Engineer: The starting design is a 63-residue minibinder against 2-amino-4-hydroxy-6-hydroxymethyldihydropteridine pyrophosphokinase from Gammaproteobacteria.

Target: MNSSEAIPQRDRHLVIVSVGSNIDPETNLRKARHILDNEVELLGEATVIQTEPDGYQQQPDFLNGAYLLGTTLDYEDFNQYLKQVEKRLGRVKGPIKSGPRCIDLDIIIWDGNVVHSDYTDNKHYVIQPVDELIRNHSIRLCGQ

Starting design: MKIELFLMDYPSGRYAIVLYWDPGDDPDDADQIAHKFPKDISDEELARRGAEALREVAEWLAQ

A model of the two together, with the target as the first chain:
């Protein structure tokens, strides 16, 4: 048995996840943070911003943020975990297998790699909170 | 293009929510537009506002 199991960075992925909500957004962001803090390694949290919608403009309040997380799951499994968190927070009335989401959680940075087009397409509601975490935690992006 | 309207009760109010996505895409990744109304809005008025929201989004997508 190897006693050097205290080398966690080789077993851990460093992930930045964007969060957004346009349904009870303050409450749902708080619930999402609580779930992630209890079930995943929460390493950092960006300032929450109120944003204008991209595209269709006649929408009410939209809040966006981001989390810096650690996980031992691979990308596919962690993405599925986040989808399950979304479903756990979802509330559906009527005969629906997929319905409105109370929270959106998207992987943006995976081990220093940009993996989501919202970042490369300069969507400010993703860029601002993600860049805050990158700066505050000295995260080095691959290929820069 | 697929478009669906949901009329939903949440703790802070009643909502009309429009989901839309391209047929080849995963509907779990649908875009979502939400309109919030007071809890005391009537079922009839909520439905009217929802139908209006659905029509507006459909017209926007057709541009």
């Amino acid at each position: 048995m190897n006693s050097s199991e205290a080398i966690p960075q080789r077993d851990r992925h460093l992930v930045i996840v964007s969060v957004g909500s346009n349904i009870d957004p303050e409450t749902n962001l708080r619930k999402a943070r609580h779930i992630l803090d209890n079930e995943v390694e929460l390493l950092g949290e960006a300032t929450v911003i109120q944003t204008e919608p991209d595209g269709y403009q006649q929408q009410p309040d939209f809040l966006n943020g981001a989390y810096l997380l650690g996980t031992t799951l691979d990308y596919e499994d962690f993405n599925q975990y986040l989808k399950q968190v979304e479903k756990r927070l979802g509330r559906v009335k009527g005969p629906i297998k997929s319905g409105p989401r109370c929270i959106d959680l998207d992987i943006i940075i995976w081990d220093g790699n940009v993996v989501h087009s919202d970042y490369t397409d300069n969507k400010h509601y993703v860029i601002q909170p993600v860049d805050e975490l990158i700066r505050n935690h000295s995260i080095r992006l691959c290929g820069q | 293009m697929k478009i669906e309207l949901f009329l939903m009760d949440y703790p802070s109010g009643r909502y009309a929510i429009v989901l839309y996505w391209d047929p080849g895409d995963d509907p779990d990744d649908a875009d979502q537009i939400a309109h919030k109304f007071p809890k005391d809005i009537s079922d009839e008025e909520l439905a009217r506002r929802g139908a209006e929201a659905l029509r507006e989004v459909a017209e926007w997508l057709a541009q």

How does it sit?

Analyst: Its three strands lie against target loops. Binder Phe6, Met8, Tyr10, Tyr15, Ile17 and Leu19 cover a patch formed by target Ile23, Val92, Gly99, Pro100 and Cys102, while binder Ile33, Glu56, Val57 and Trp60 surround target Tyr56. Binder Ser12 hydrogen-bonds to target Asp24, binder Gln32 to target Asn22 and Arg101, and binder Asp29 forms a salt bridge with target Lys83. Every structure and binding outcome here comes from computation, not experiment.

Engineer: What does the binder mutation p.Asp9Gly do?

Analyst: It brings a large predicted loss. Binder Asp9, on the first strand, has no stable target partner, and the variant cannot be placed reliably, so contacts offer no explanation. Glycine may loosen the strand.

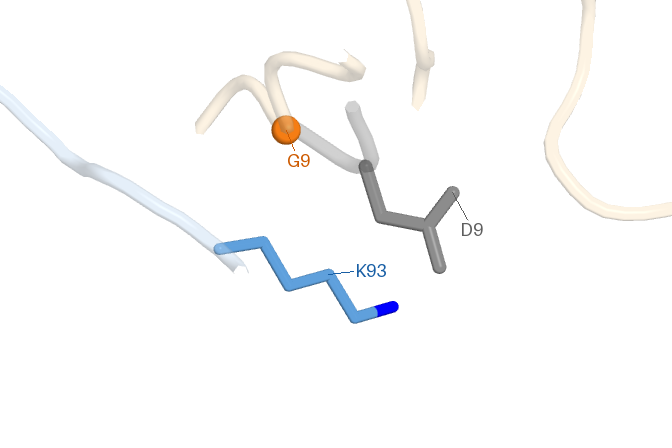
The p.Asp9Gly variant is overlaid on the earlier pose near target Lys93, with the old side chain gray, the new orange and target residues blue. Throughout, dashed lines are the polar contacts of just the one model drawn; the description keeps to bonds found in a majority of the models.

Engineer: And p.Phe6Met/p.Tyr10Met, on that strand?

Analyst: The pair scores below the start. Binder residue 6 trades target Gly99 for Val92, and residue 10 trades target Cys102 for Asp24. Binder Gln32 and Ala34 also release target Asn22. Flexible methionines may fit this patch less snugly than rings, though neither mutation is isolated.

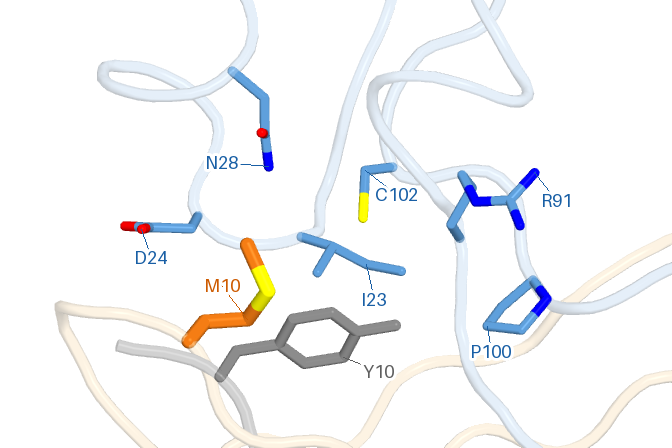
Binder p.Tyr10Met is shown with target Ile23, Asp24, Pro100 and Cys102.

Engineer: What about p.Asp29Glu/p.Trp60Tyr?

Analyst: Together they are predicted to be harmless, but the start remains the best design so far. In the binder's loop, Glu29 keeps the salt bridge to target Lys83, and Asp28 gains one to target Lys87. On the binder's helix, Tyr60 loses tryptophan's hold on target Gly55 and Tyr56, and binder Ile33 and Val57 also leave that tyrosine. These changes may offset each other.

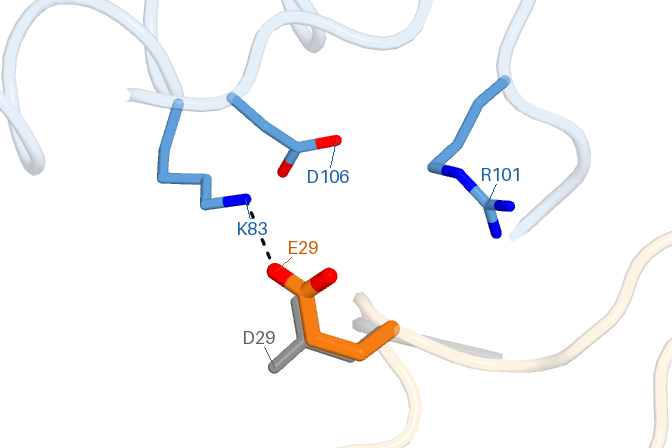
Binder p.Asp29Glu appears beside target Lys83, Arg101 and Asp106.

Engineer: How does p.Val57Arg fare on the helix?

Analyst: It scores about level with the start and is not kept. Valine rests against target Tyr56, which arginine only grazes. Binder residues 10 to 12 gain packing against target Asp24 while contacts with target Asn22 disappear, possibly an even exchange.

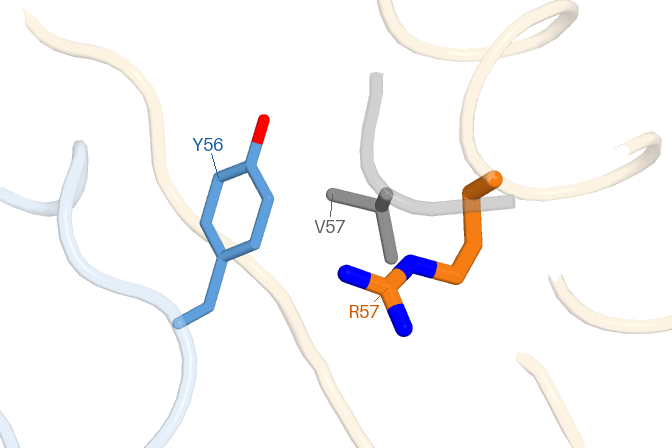
Binder p.Val57Arg is drawn with target Tyr56.

Engineer: What happens with p.Asp9Glu?

Analyst: It scores far below the start, with no dependable placement on the target. The charge is preserved, so charge alone seems insufficient. Taken with the glycine result, this suggests that aspartate's particular geometry supports the binder's local shape.

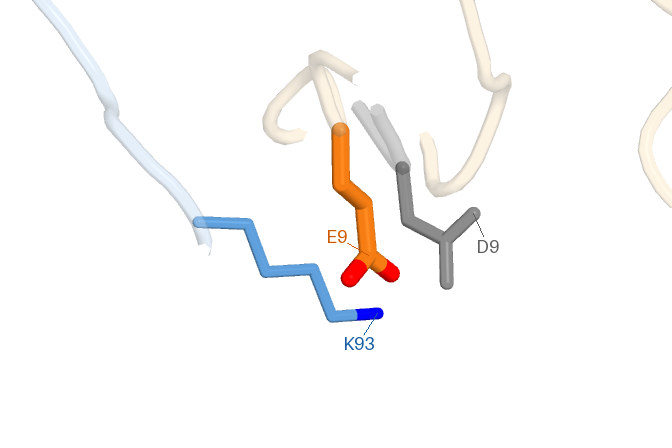
The p.Asp9Glu variant is superimposed on the earlier pose near target Lys93.

Engineer: And p.Asp29Tyr?

Analyst: It is predicted to impair binding severely. Tyrosine removes the charge that pairs with target Lys83, and the variant has no trustworthy pose. Since glutamate is tolerated, this loop position probably needs an acid.

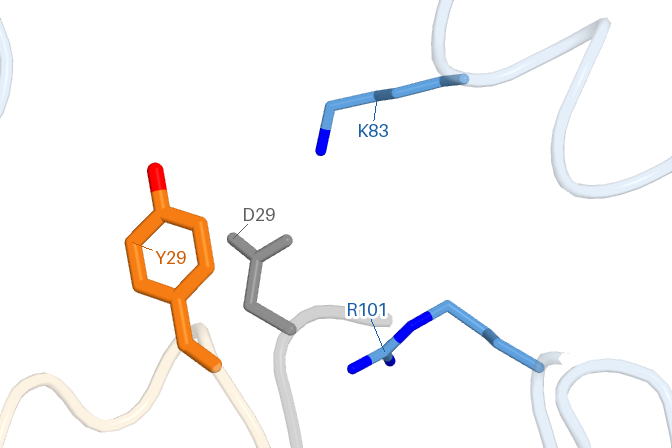
The p.Asp29Tyr variant is laid over the earlier pose beside target Lys83 and Arg101.

Engineer: What does p.His35Phe do on the third strand?

Analyst: It gives a large predicted gain and becomes the best design so far. Histidine touches target Gln58 and hydrogen-bonds to its backbone, whereas phenylalanine leans on target Tyr56. Binder Ala34 gains a backbone hydrogen bond to target Gln59, binder Met8 reaches target Pro100, and binder Asp28 pairs with target Lys87, although some contacts with target residues 22 to 24 go. A nonpolar side chain may seat this strand better.

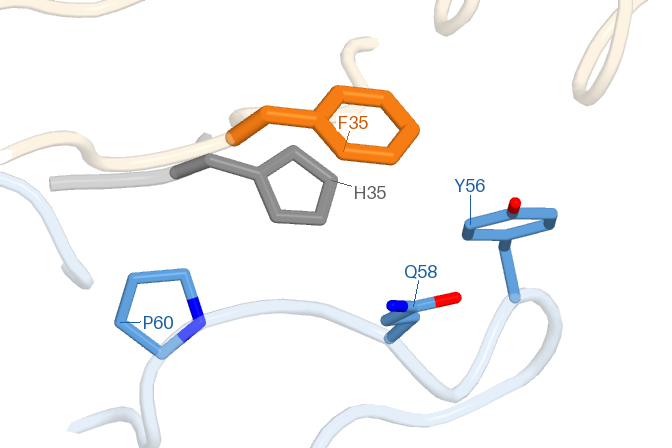
Binder p.His35Phe is shown among target Tyr56, Gln58 and Pro60.

Engineer: With Phe35 in place, what about p.Glu56Asp/p.Glu59Ala?

Analyst: This helix pair is predicted to be helpful, and both mutations are carried forward. The shorter binder Asp56 gives up a hydrogen bond to target Tyr56, binder residue 59 has no lasting contact either way, and binder Lys36 leaves target Pro60. The contacts do not explain the gain.

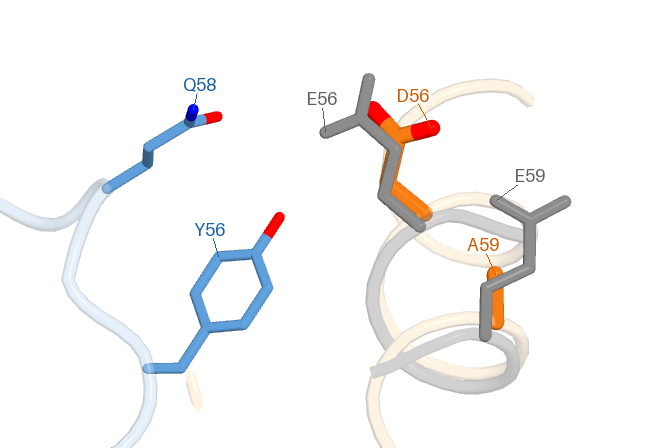
Binder p.Glu56Asp/p.Glu59Ala appears with target Tyr56 and Gln58.

Engineer: How about p.Phe6Tyr/p.Tyr15Ile?

Analyst: That scores far below the best design so far. Binder Tyr6 keeps target Pro100 and adds Gly99, and Ile15, on the second strand, still meets target Ile23. Binder Asp28 loses its hydrogen bond to target Ser98. These modest shifts hardly account for the drop; a buried hydroxyl at 6 or the missing ring at 15 might contribute.

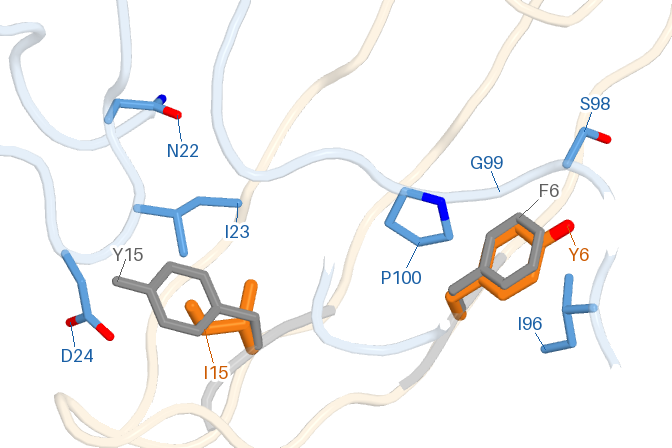
Binder p.Phe6Tyr/p.Tyr15Ile is drawn with target Ile23, Asp24, Ser98, Gly99 and Pro100.

Engineer: And p.Tyr10His?

Analyst: The result is a predicted loss. Histidine keeps target Ile23 but exchanges Cys102 for Asp24, as methionine does, and binder Ser12 stops hydrogen-bonding to that aspartate. Tyrosine's larger ring may be better at spanning target Ile23 and Cys102.

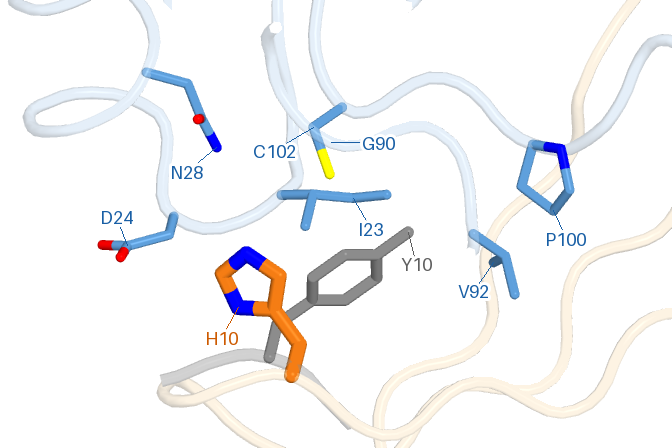
Binder p.Tyr10His is shown near target Ile23, Asp24, Val92 and Cys102.

Engineer: What comes of p.Phe35Val?

Analyst: It is predicted to improve binding and becomes the best design so far. Valine only brushes target Tyr56 and Gln58, but binder Asp56 now hydrogen-bonds to that tyrosine, binder Lys36 regains target Pro60, and binder Pro11 meets target Asp24. The ring thus seems dispensable. A compact, nonpolar residue suited to strands may leave its neighbours room to settle.

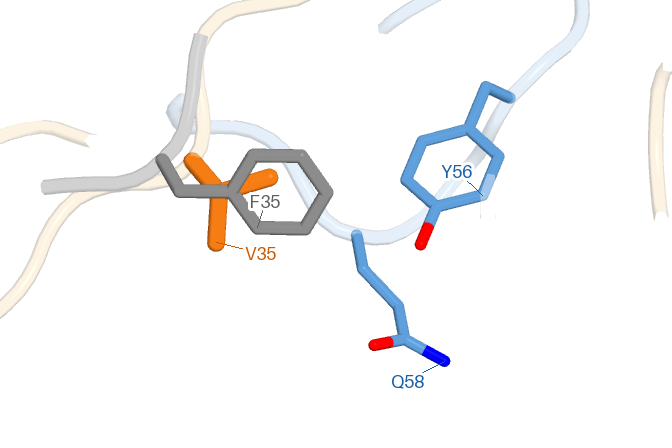
Binder p.Phe35Val appears beside target Tyr56 and Gln58.

Engineer: On the Val35 design, what does p.Tyr15Ala/p.Ala34Gly do?

Analyst: It is predicted to be very harmful. Both binder positions lose their packing against target Ile23, although Gly34 retains the backbone hydrogen bond to target Gln59. Binder Asp56 also loses its bond to target Tyr56. Uncovering the isoleucine or loosening the strand with glycine could be responsible.

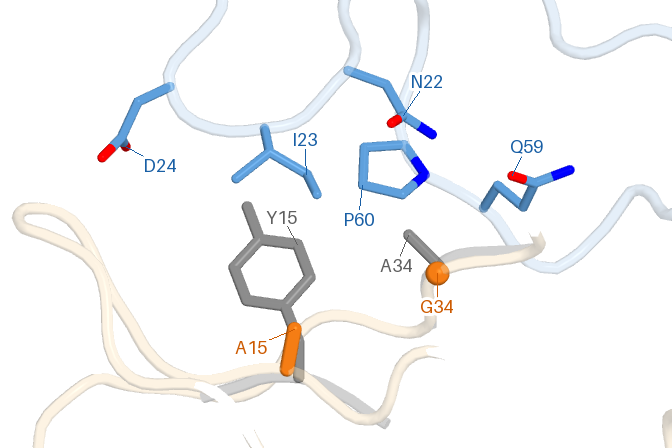
Binder p.Tyr15Ala/p.Ala34Gly is drawn with target Asn22, Ile23, Asp24, Gln59 and Pro60.

Engineer: And p.Asp29Ile/p.Gln32Asp?

Analyst: A large predicted loss follows. Binder Ile29 cannot form the salt bridge to target Lys83. Binder Asp32 gives up glutamine's packing and hydrogen bond with target Arg101, and brings a negative charge close to target Asp104. Lost attraction and new repulsion may both matter.

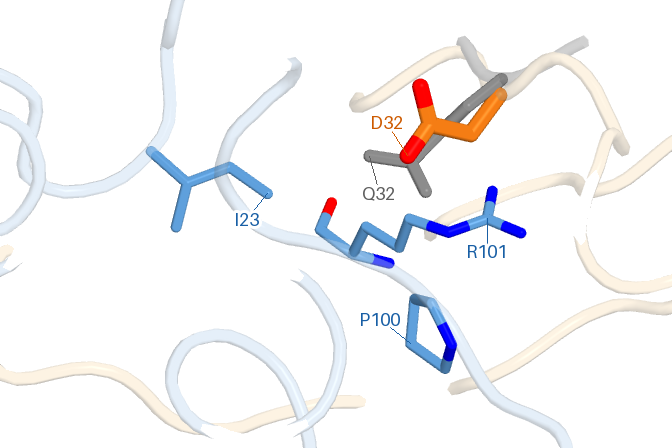
Binder p.Gln32Asp is shown with target Ile23, Pro100 and Arg101.

Engineer: How does p.Ser12Asn fare?

Analyst: It scores far below the best design so far. This loop serine hydrogen-bonds to target Asp24 through both backbone and side chain, whereas asparagine merely rests against it. Contacts elsewhere come and go. Serine's short hydroxyl group probably suits a spacing that the longer amide cannot match.

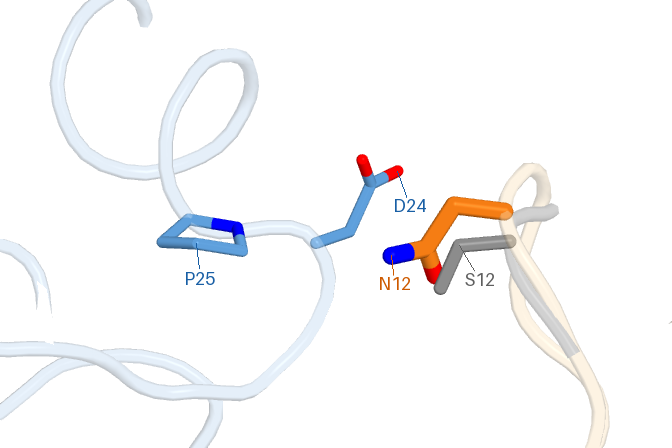
Binder p.Ser12Asn appears next to target Asp24 and Pro25.

Engineer: What about p.Ile33Gln/p.Trp60Phe?

Analyst: The pair is predicted to impair binding greatly. Binder Gln33 keeps contact with target Tyr56 and Gln59, adding a hydrogen bond to the latter, but binder Phe60 no longer holds target Gly55 and Tyr56. The Tyr60 variant loses those contacts with no net cost, so polarity at 33 may contribute, though the two mutations cannot be separated.

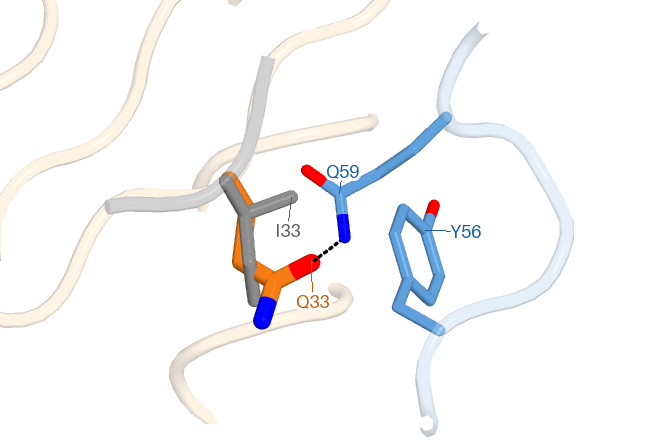
Binder p.Ile33Gln is drawn with target Tyr56 and Gln59.

Engineer: And p.Asp31Leu, on the third strand?

Analyst: It carries a large predicted loss. Aspartate only skims target Arg101, and leucine finds no regular partner. However, binder Asp29 loses its salt bridge to target Lys83, and binder Asp56 its hydrogen bond to target Tyr56. The effect may be indirect, with Asp31 helping to position the adjoining loop.

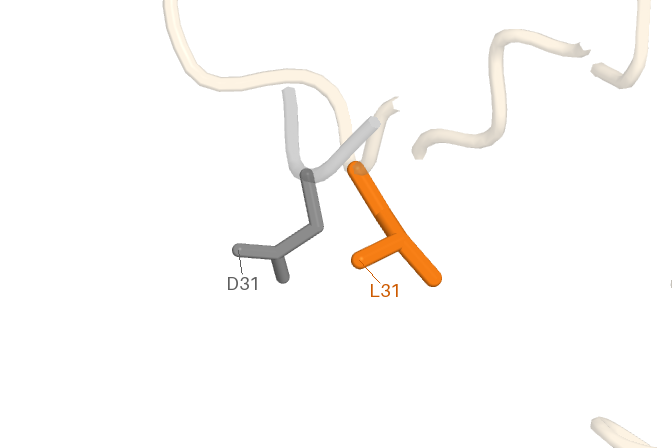
Binder p.Asp31Leu is shown with no target residue near enough to draw.

Engineer: Which design is best overall?

Analyst: The one carrying p.His35Val/p.Glu56Asp/p.Glu59Ala, which scores far above the start and has a confidently predicted interface.

Final design: MKIELFLMDYPSGRYAIVLYWDPGDDPDDADQIAVKFPKDISDEELARRGAEALRDVAAWLAQ

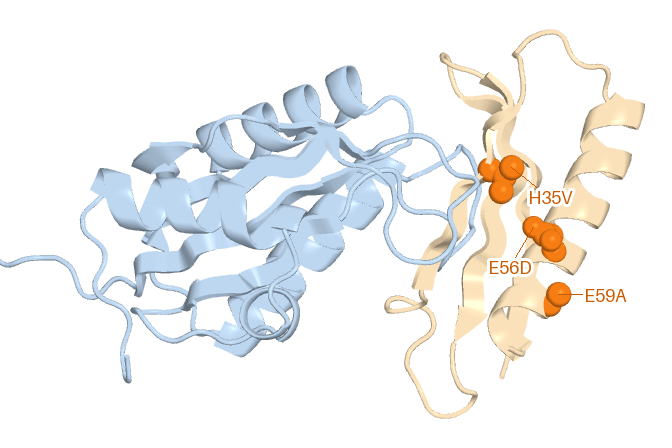
The whole final complex shows the target in pale blue and the binder in pale orange, with side chains that differ from the start as orange spheres.

Engineer: What does this target want from a binder?

Analyst: The predictions favor nonpolar cover over target Ile23, Val92, Pro100 and Cys102, supplied by binder Phe6, Met8, Tyr10, Tyr15, Ile17, Leu19 and Ala34. Of these, only Tyr10 is supported by a single mutation. Around that patch, they favor a small hydrogen-bond donor at binder position 12 for target Asp24, an acid at 29 for target Lys83, and probably a neutral amide at 32 for target Arg101.

Near target Tyr56, they favor a nonpolar residue at binder position 35, with valine the best of those tried. Binder Ile33, Asp56, Val57 and Trp60 enclose that tyrosine, although positions 57 and 60 show some tolerance.

They disfavor trimming the cover over target Ile23, removing the charge at binder position 29 and, less certainly, placing an acid near target Asp104. They also favor keeping binder Asp9 and Asp31, where the replacements tried are costly even though these residues have little direct contact with the target.